A nanobody against a bacterial DUF433 protein

The starting design is a nanobody (VHH) modelled against a bacterial protein containing DUF433. Nothing has been tested in the laboratory, and all structures and outcomes are computed.

Target sequence: MQFEDYFYFFEDEIRLKGHRIWIDDVVNYYHQGYSPEQIASEFPGLKLEVLYATIAYYLHNQAQIDAYITQLKAWRERQYQTARTNSMMHRLRERVQRSP

Starting nanobody, numbered sequentially rather than by an antibody scheme: QVQLVETGGGSVQAGDSLTLSCAASERISSLFSMGWYRQVPGKEREPVAALNIDIDITNYADSVEGRFTISRDNAKNTMYLRMSSLKPEDTAVYYCAAFRGPSRSPGDRYWGQGTQVTVSS

Backbone model:
Amino acid sequence: MQFEDYFYFFEDEIRLKGHRIWIDDVVNYYHQGYSPEQIASEFPGLKLEVLYATIAYYLHNQAQIDAYITQLKAWRERQYQTARTNSMMHRLRERVQRSP
Amino acid sequence: QVQLVETGGGSVQAGDSLTLSCAASERISSLFSMGWYRQVPGKEREPVAALNIDIDITNYADSVEGRFTISRDNAKNTMYLRMSSLKPEDTAVYYCAAFRGPSRSPGDRYWGQGTQVTVSS
């Protein structure tokens, strides 16, 4: 049994095969102190074998996966800040347009 | 809209080396990832090599690991695939790909037109 048997590797992503669950979803719970059994309860239909395999794969590749998760967080933060700035600029433009 | 142009394909003999280039229409440093894919007629396009831009991590398909090297030159806006110890089974159309965000996001994926690599015995 190879790790490839548990995952679908899609470009930058590692997804649990047969599920809409990505490795970063599992790792985020793991970092919060959840046991594999507790994580499984958050994902209906996910077998415990798959969870333990996912955590083992993460621990084996921890530096690379942690770097990827950090990259995802930074990208999401940039999208949030861009959206917030655009909303601000829209409100400022509305005020200028309404000026007597 | 990222435009990608592959060059460097051609016909070579088994054991030869070949380097593919992918020129991008915008700064590579602004992309999330880039990669090389290949397709043999009648088969699905398969990943060959990938480069995560921000964290500079590379990965390779098992069939090419140790023989192929992905790299980039930000000043030239160009990604490369150095292929050594080529085998007839490496014969395929090679595509360059670029991504503005993680592949699961709604962001666009961009492809080049492809370049043919043919490896004879």

The nanobody spans an acidic turn of the target, Glu11 to Glu13, and a nearby helix. From CDR3, Ser103 hydrogen-bonds to the turn, while Arg104 and Arg109 form salt bridges with target carboxylates. Phe32 of CDR1 lies between target Asp12 and the helix, and CDR2 rests along that helix from Gln64 to Gln71. This design is the current lead as the rounds begin.

Round 1. Aspartate in place of Asn59 is predicted to impair binding. This CDR2 asparagine has no stable contact to lose, and the variant cannot be placed reliably on the target. Added negative charge near target Glu11 may be responsible.

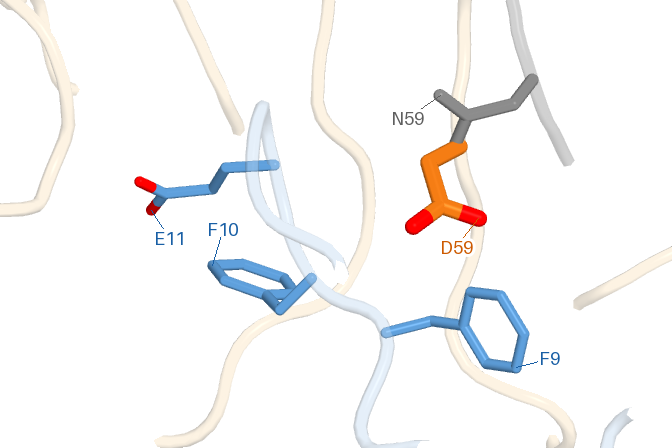
Aspartate in place of Asn59 near target Phe9, Phe10 and Glu11, with the old side chain gray, the new one orange and target residues blue. Dashes in these pictures mark polar contacts in a single prediction; the text counts only contacts that most of the models share.

Round 2. With phenylalanine in place of Ile55 and arginine in place of Ile57, the design ranks lower. In the current lead, Ile55 lies against target Ala67, Tyr68 and Gln71, and Ile57 against Gln64. The variant's position is uncertain. Either larger side chain could fit poorly against the helix.

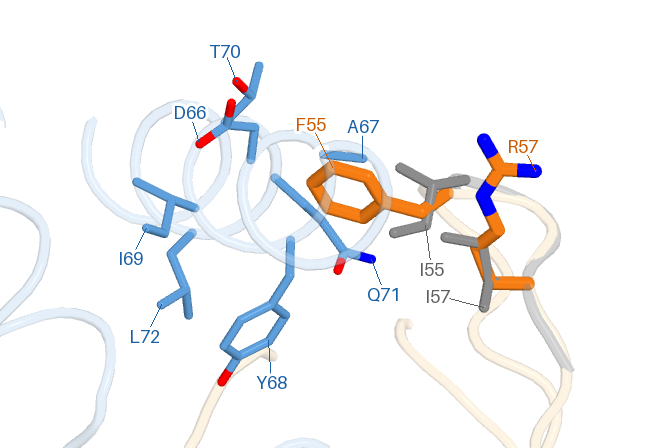
Phenylalanine 55 and arginine 57 overlaid on the earlier pose, near target Ala67, Tyr68 and Gln71.

Round 3. Aspartate in place of Ser103 is predicted to be deleterious. The serine hydrogen-bonds to target Glu11, Asp12 and Glu13, whereas the variant has no dependable binding mode. A carboxylate cannot donate hydrogen bonds as the hydroxyl does and is probably repelled by these acids.

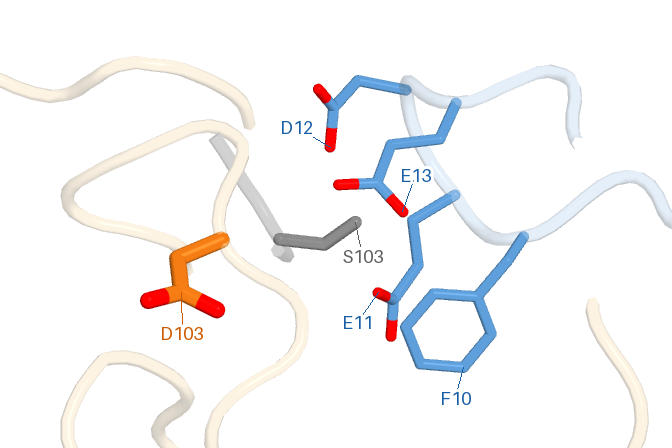
Aspartate in place of Ser103, overlaid on the earlier pose beside target Phe10 to Glu13.

Round 4. The modelled interaction gets weaker with leucine in place of Asn52 and aspartate in place of Ser103. Leucine cannot make the asparagine's hydrogen bond to target Gln71, and no clear placement emerges. Asp103 is unfavorable alone, so the leucine's own effect remains unknown.

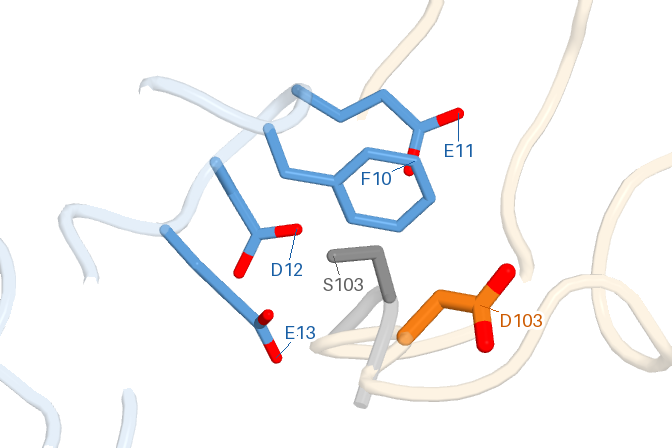
Aspartate 103 of the double mutant, overlaid on the earlier pose beside target Phe10 to Glu13.

Round 5. Leucine in place of Phe32, with histidine in place of Ile57, is predicted to improve binding greatly. Leu32 keeps the contacts with target Asp12, Tyr68 and Gln71 and exchanges Trp75 for Leu72. His57 meets target Phe9, where isoleucine met Gln64. The binder's Ser33 now touches the acidic turn, and Asn52 moves its hydrogen bond from target Gln71 to the Asp12 backbone. The nanobody appears to settle closer to the turn, though neither mutation can be credited alone. This variant becomes the current lead.

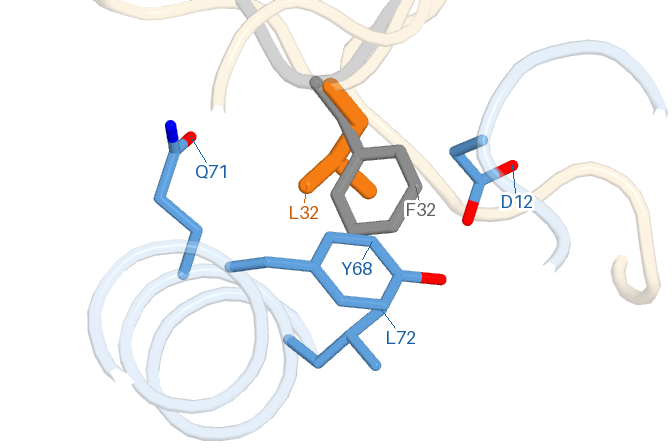
Leucine in place of Phe32 among target Asp12, Tyr68, Gln71 and Leu72, with the old binder overlaid on the new pose.

Round 6. A design with asparagine in place of Ser30 and alanine in place of Ser103 ranks far lower. Ser30 only grazes target Gln71, but Ser103 hydrogen-bonds to Glu11 and Asp12. The variant's placement is unreliable. Loss of the Ser103 hydroxyl is the likelier cause, although it is not tested separately.

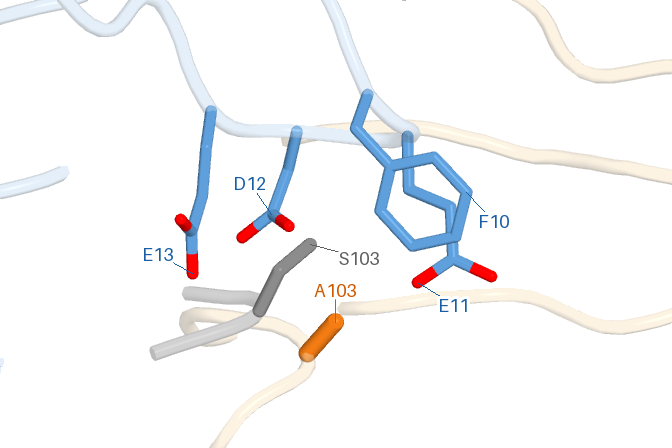
Alanine in place of Ser103 beside target Phe10 to Glu13.

Round 7. Alanine in place of Ser33 and isoleucine in place of Ala50 are together predicted to be neutral. Ala33 touches target Glu11 and Asp12 as serine did, and Ile50 adds Phe10 to the existing Glu11 contact. The binder's Asn59 gains a hydrogen bond to the target Phe9 backbone, while Ile55 loses target Ile65. These changes may cancel, and the mutations are not retained.

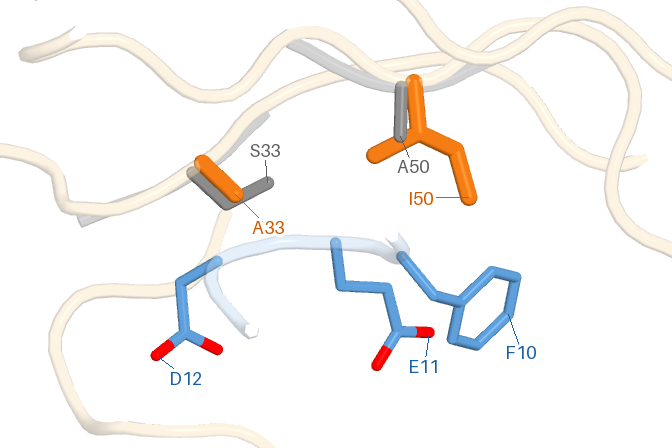
Alanine 33 and isoleucine 50 beside target Phe10, Glu11 and Asp12.

Round 8. Tyrosine in place of Leu32 is expected to give a much weaker binder. Leucine sits among target Asp12, Tyr68, Gln71 and Leu72, and the tyrosine variant finds no well-defined position. A long, rigid ring probably fits this recess poorly.

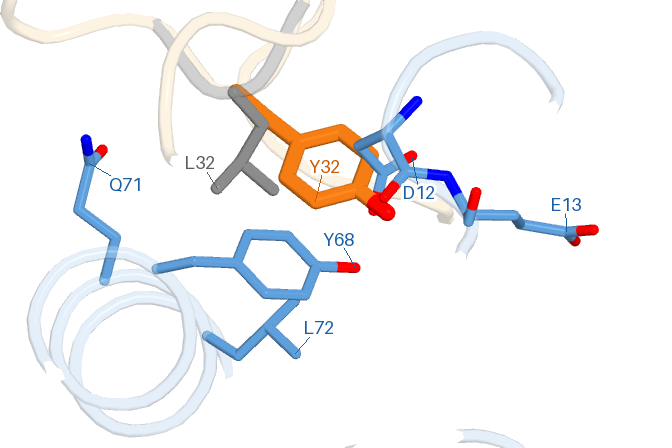
Tyrosine in place of Leu32, overlaid on the earlier pose near target Asp12, Tyr68, Gln71 and Leu72.

Round 9. With methionine in place of Leu32, the modelled interaction gets much weaker. Methionine keeps target Gln71 and Leu72 and reaches Trp75, but leaves Asp12 and Tyr68. Target Gln71 gains a hydrogen bond from the binder's Ser30 backbone and loses one with Asp54. Hydrophobicity alone seems insufficient here, and leucine's compact, branched shape may better connect turn and helix.

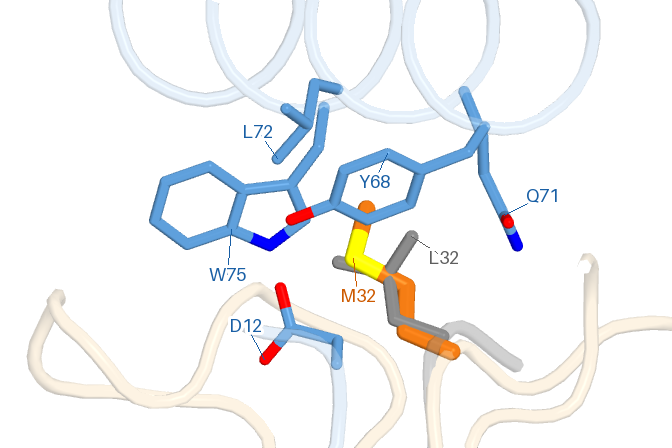
Methionine in place of Leu32 near target Asp12, Tyr68, Gln71, Leu72 and Trp75.

Round 10. Arginine in place of Pro102, with tyrosine in place of Asp108, is predicted to be strongly deleterious. The proline rests on target Leu72 and Trp75, and the aspartate hydrogen-bonds to Trp75 and Gln79. The variant cannot be positioned with confidence. Losing proline's rigidity or aspartate's hydrogen bonds could unsettle CDR3.

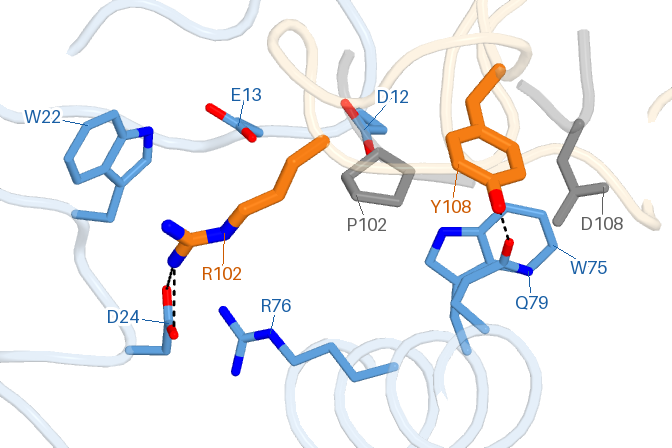
Arginine 102 and tyrosine 108 near target Trp75, Arg76 and Gln79.

Round 11. The design ranks far lower with tyrosine in place of Leu32 and arginine in place of His57. Leucine's fit in the recess and histidine's contact with target Phe9 give way to an uncertain arrangement. Tyr32 alone produces a comparable result, so little can be inferred about arginine.

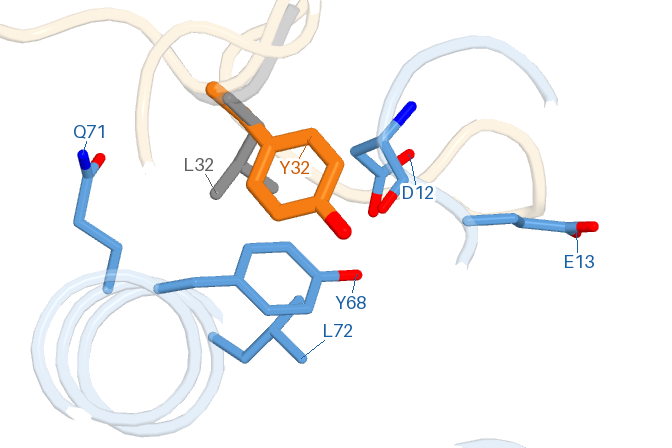
Tyrosine 32 of the double mutant, overlaid on the earlier pose near target Asp12, Tyr68 and Leu72.

Round 12. Phenylalanine in place of Asn52, with glutamate in place of Asp108, is predicted to impair binding severely. The ring touches target Phe9 through Ile14 and Tyr68, but cannot make asparagine's hydrogen bond to the Asp12 backbone. Glu108 lies against target Trp75 without aspartate's bonds to Trp75 and Gln79. The binder's Ser103 also loses a bond to target Asp12, while Ser33 and Asn59 gain bonds to the target backbone. Broader contact apparently fails to compensate for the polar interactions lost.

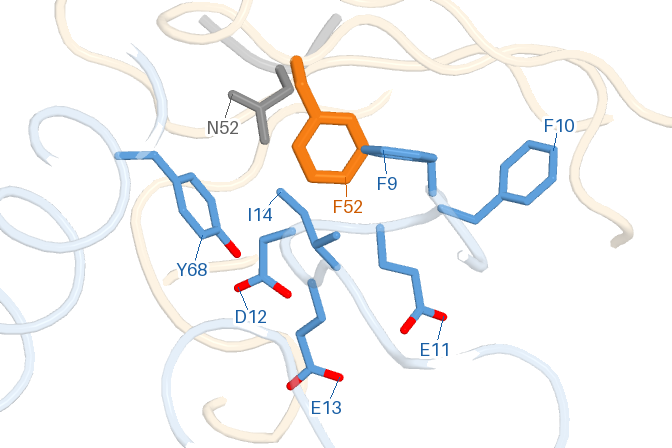
Phenylalanine in place of Asn52 among target Phe9 to Ile14 and Tyr68.

Round 13. A variant with tyrosine in place of both Leu32 and Asp108 is expected to be a far weaker binder. It gives up leucine in the recess and the carboxylate bonded to target Trp75 and Gln79, and its binding mode is unresolved. Tyr32 could account for the whole decline.

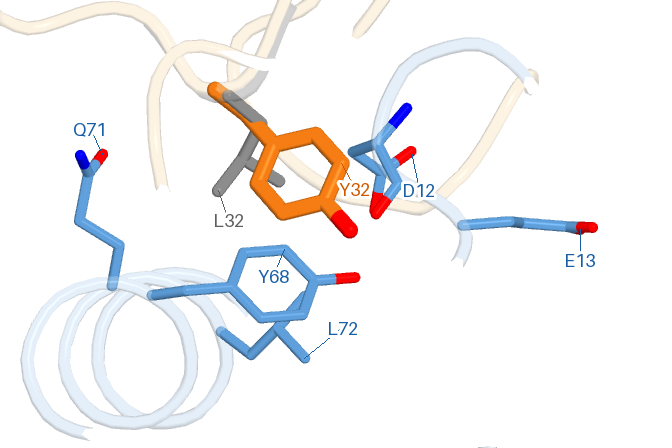
Tyrosine in place of Leu32, overlaid on the earlier pose near target Asp12, Gln71 and Leu72.

Round 14. Phenylalanine in place of Leu32 and tryptophan in place of Ile55 make the modelled interaction much weaker. In the current lead, Ile55 nestles among target Phe9, Ile14, Gln64 and Ile65. No reliable placement is found for the variant. Tryptophan may crowd this patch, and restoring Phe32 may undo part of the gain from round 5.

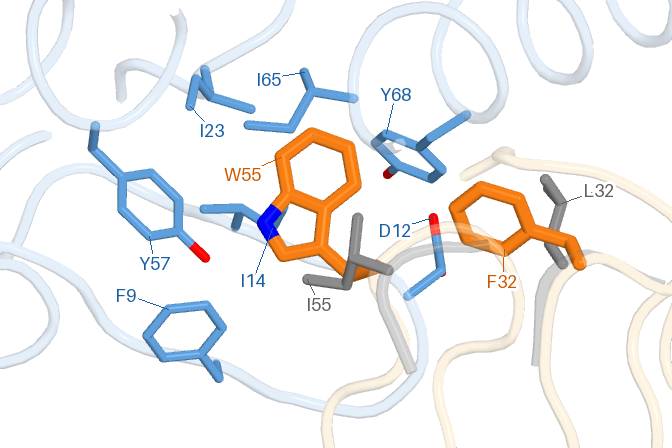
Tryptophan 55 and phenylalanine 32 overlaid on the earlier pose, near target Phe9, Asp12, Ile14, Ile65 and Tyr68.

Round 15. Tryptophan in place of Leu32, with aspartate in place of Ser33, is predicted to be highly deleterious. Both original residues touch target Asp12, and Ser33 also touches Glu11. The variant's position is again unclear. Excess bulk in the recess and charge repulsion at the turn are both plausible causes.

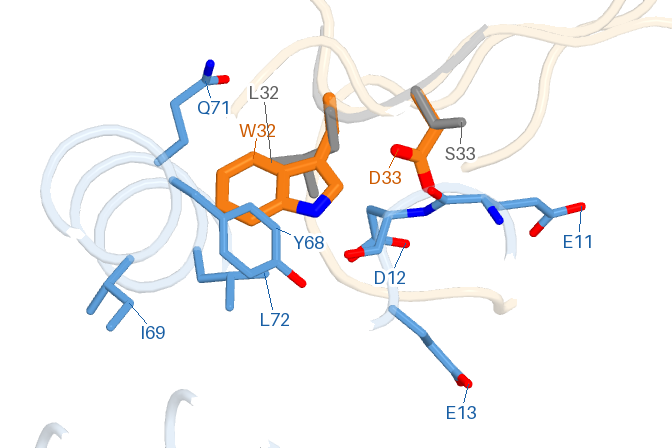
Tryptophan 32 and aspartate 33 overlaid on the earlier pose, near target Glu11, Asp12, Tyr68 and Leu72.

Round 16. Asparagine in place of Asp54 is predicted to be beneficial. The amide keeps aspartate's contact with target Tyr68 and hydrogen bond to Gln71, though it leaves Ala67. New hydrogen bonds join the binder's Ser30 backbone to target Gln71 and Asn52 to the target Glu11 backbone, while Ile55 loses target Gln64 and Ile65. Removing a negative charge while preserving shape probably suits this acidic site. The variant becomes the current lead.

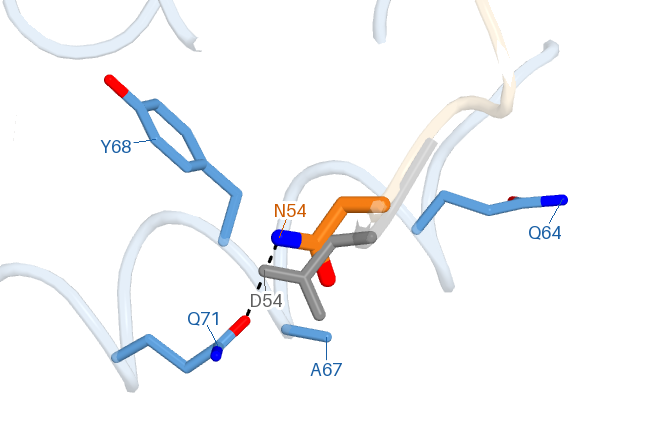
Asparagine in place of Asp54 beside target Gln64, Ala67, Tyr68 and Gln71.

Round 17. With leucine in place of Arg104 and glycine in place of Ser105, the design ranks far lower. Arg104 lies on target Glu13 and Trp22 and forms a salt bridge with Asp24, while Ser105 touches Trp75. The variant has no trustworthy placement. Losing the salt bridge probably outweighs any relief of repulsion from target Arg76, and glycine may also loosen the loop.

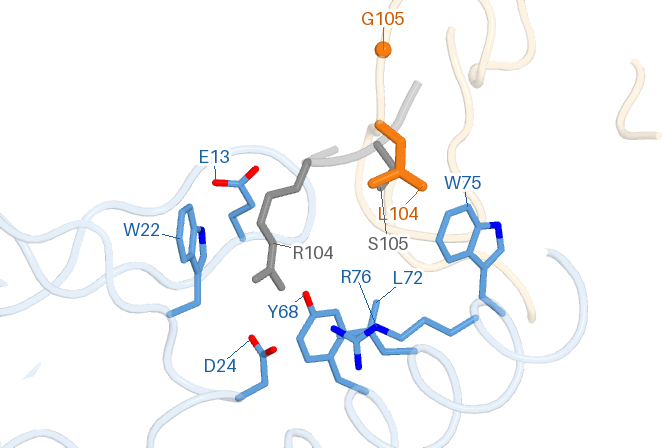
Leucine 104 and glycine 105 overlaid on the earlier pose, near target Glu13, Trp22, Asp24, Trp75 and Arg76.

Round 18. Leucine in place of Phe99, with alanine in place of Ser105, is predicted to improve binding. Each keeps its predecessor's partner, target Glu11 and Trp75 respectively. The binder's Arg109 regains its salt bridge with target Glu11, and Asn59 meets target Phe10. Arg104 no longer sits close to target Arg76, but loses its backbone bond to Glu13. The smaller side chains may allow better charge pairing, although their contributions are not separated. Both are carried into the current lead.

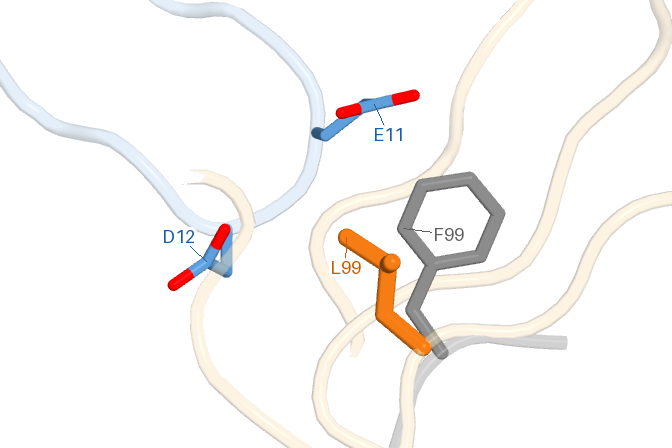
Leucine in place of Phe99 beside target Glu11 and Asp12.

Round 19. The modelled interaction gets much weaker with isoleucine in place of Ser33. Isoleucine still touches target Glu11 and Asp12, but the binder's Asn52 loses its contact and backbone hydrogen bond with Asp12, and Arg104 again approaches target Arg76. Since alanine is tolerated in round 7, added bulk is a likelier cause than the missing hydroxyl.

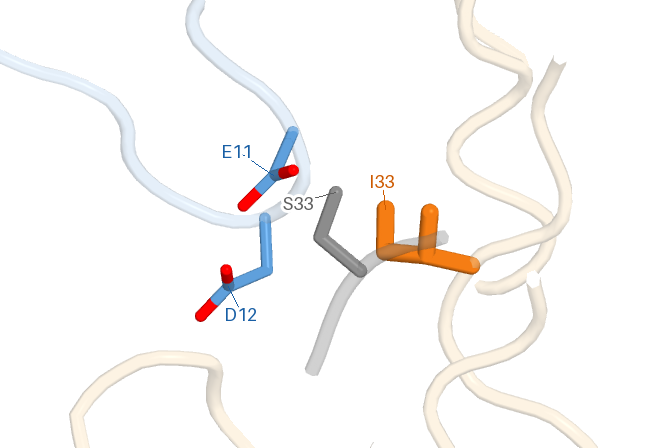
Isoleucine in place of Ser33 beside target Glu11 and Asp12.

The best design overall comes from round 18 and carries Leu32, Asn54, His57, Leu99 and Ala105. It ranks far higher than the starting design, and its interface is predicted with confidence.

Final sequence: QVQLVETGGGSVQAGDSLTLSCAASERISSLLSMGWYRQVPGKEREPVAALNINIDHTNYADSVEGRFTISRDNAKNTMYLRMSSLKPEDTAVYYCAALRGPSRAPGDRYWGQGTQVTVSS

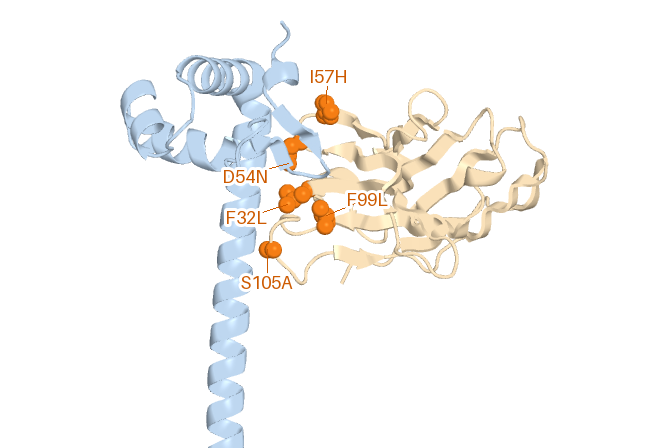
The final complex, with the target pale blue, the binder pale orange and side chains that differ from the start as orange spheres.

At the target's acidic turn, the predictions favor small residues and hydrogen-bond donors: serine at binder position 103, asparagine at 52, and serine or possibly alanine at 33. The binder's Arg109 and Arg104 supply positive charge for target Glu11 and Asp24. Along the helix, the predictions favor leucine at binder position 32 and a neutral amide at 54 facing target Gln71. The best design also has Pro102, Ala105 and a hydrogen-bonding Asp108 against target Trp75, Ile55 and His57 against target Phe9, and Leu99 against target Glu11, although these positions are tested only in pairs. The models argue against new carboxylates near the turn, tyrosine or methionine at 32, bulk at 33, and trading hydrogen bonds or salt bridges for larger nonpolar contacts.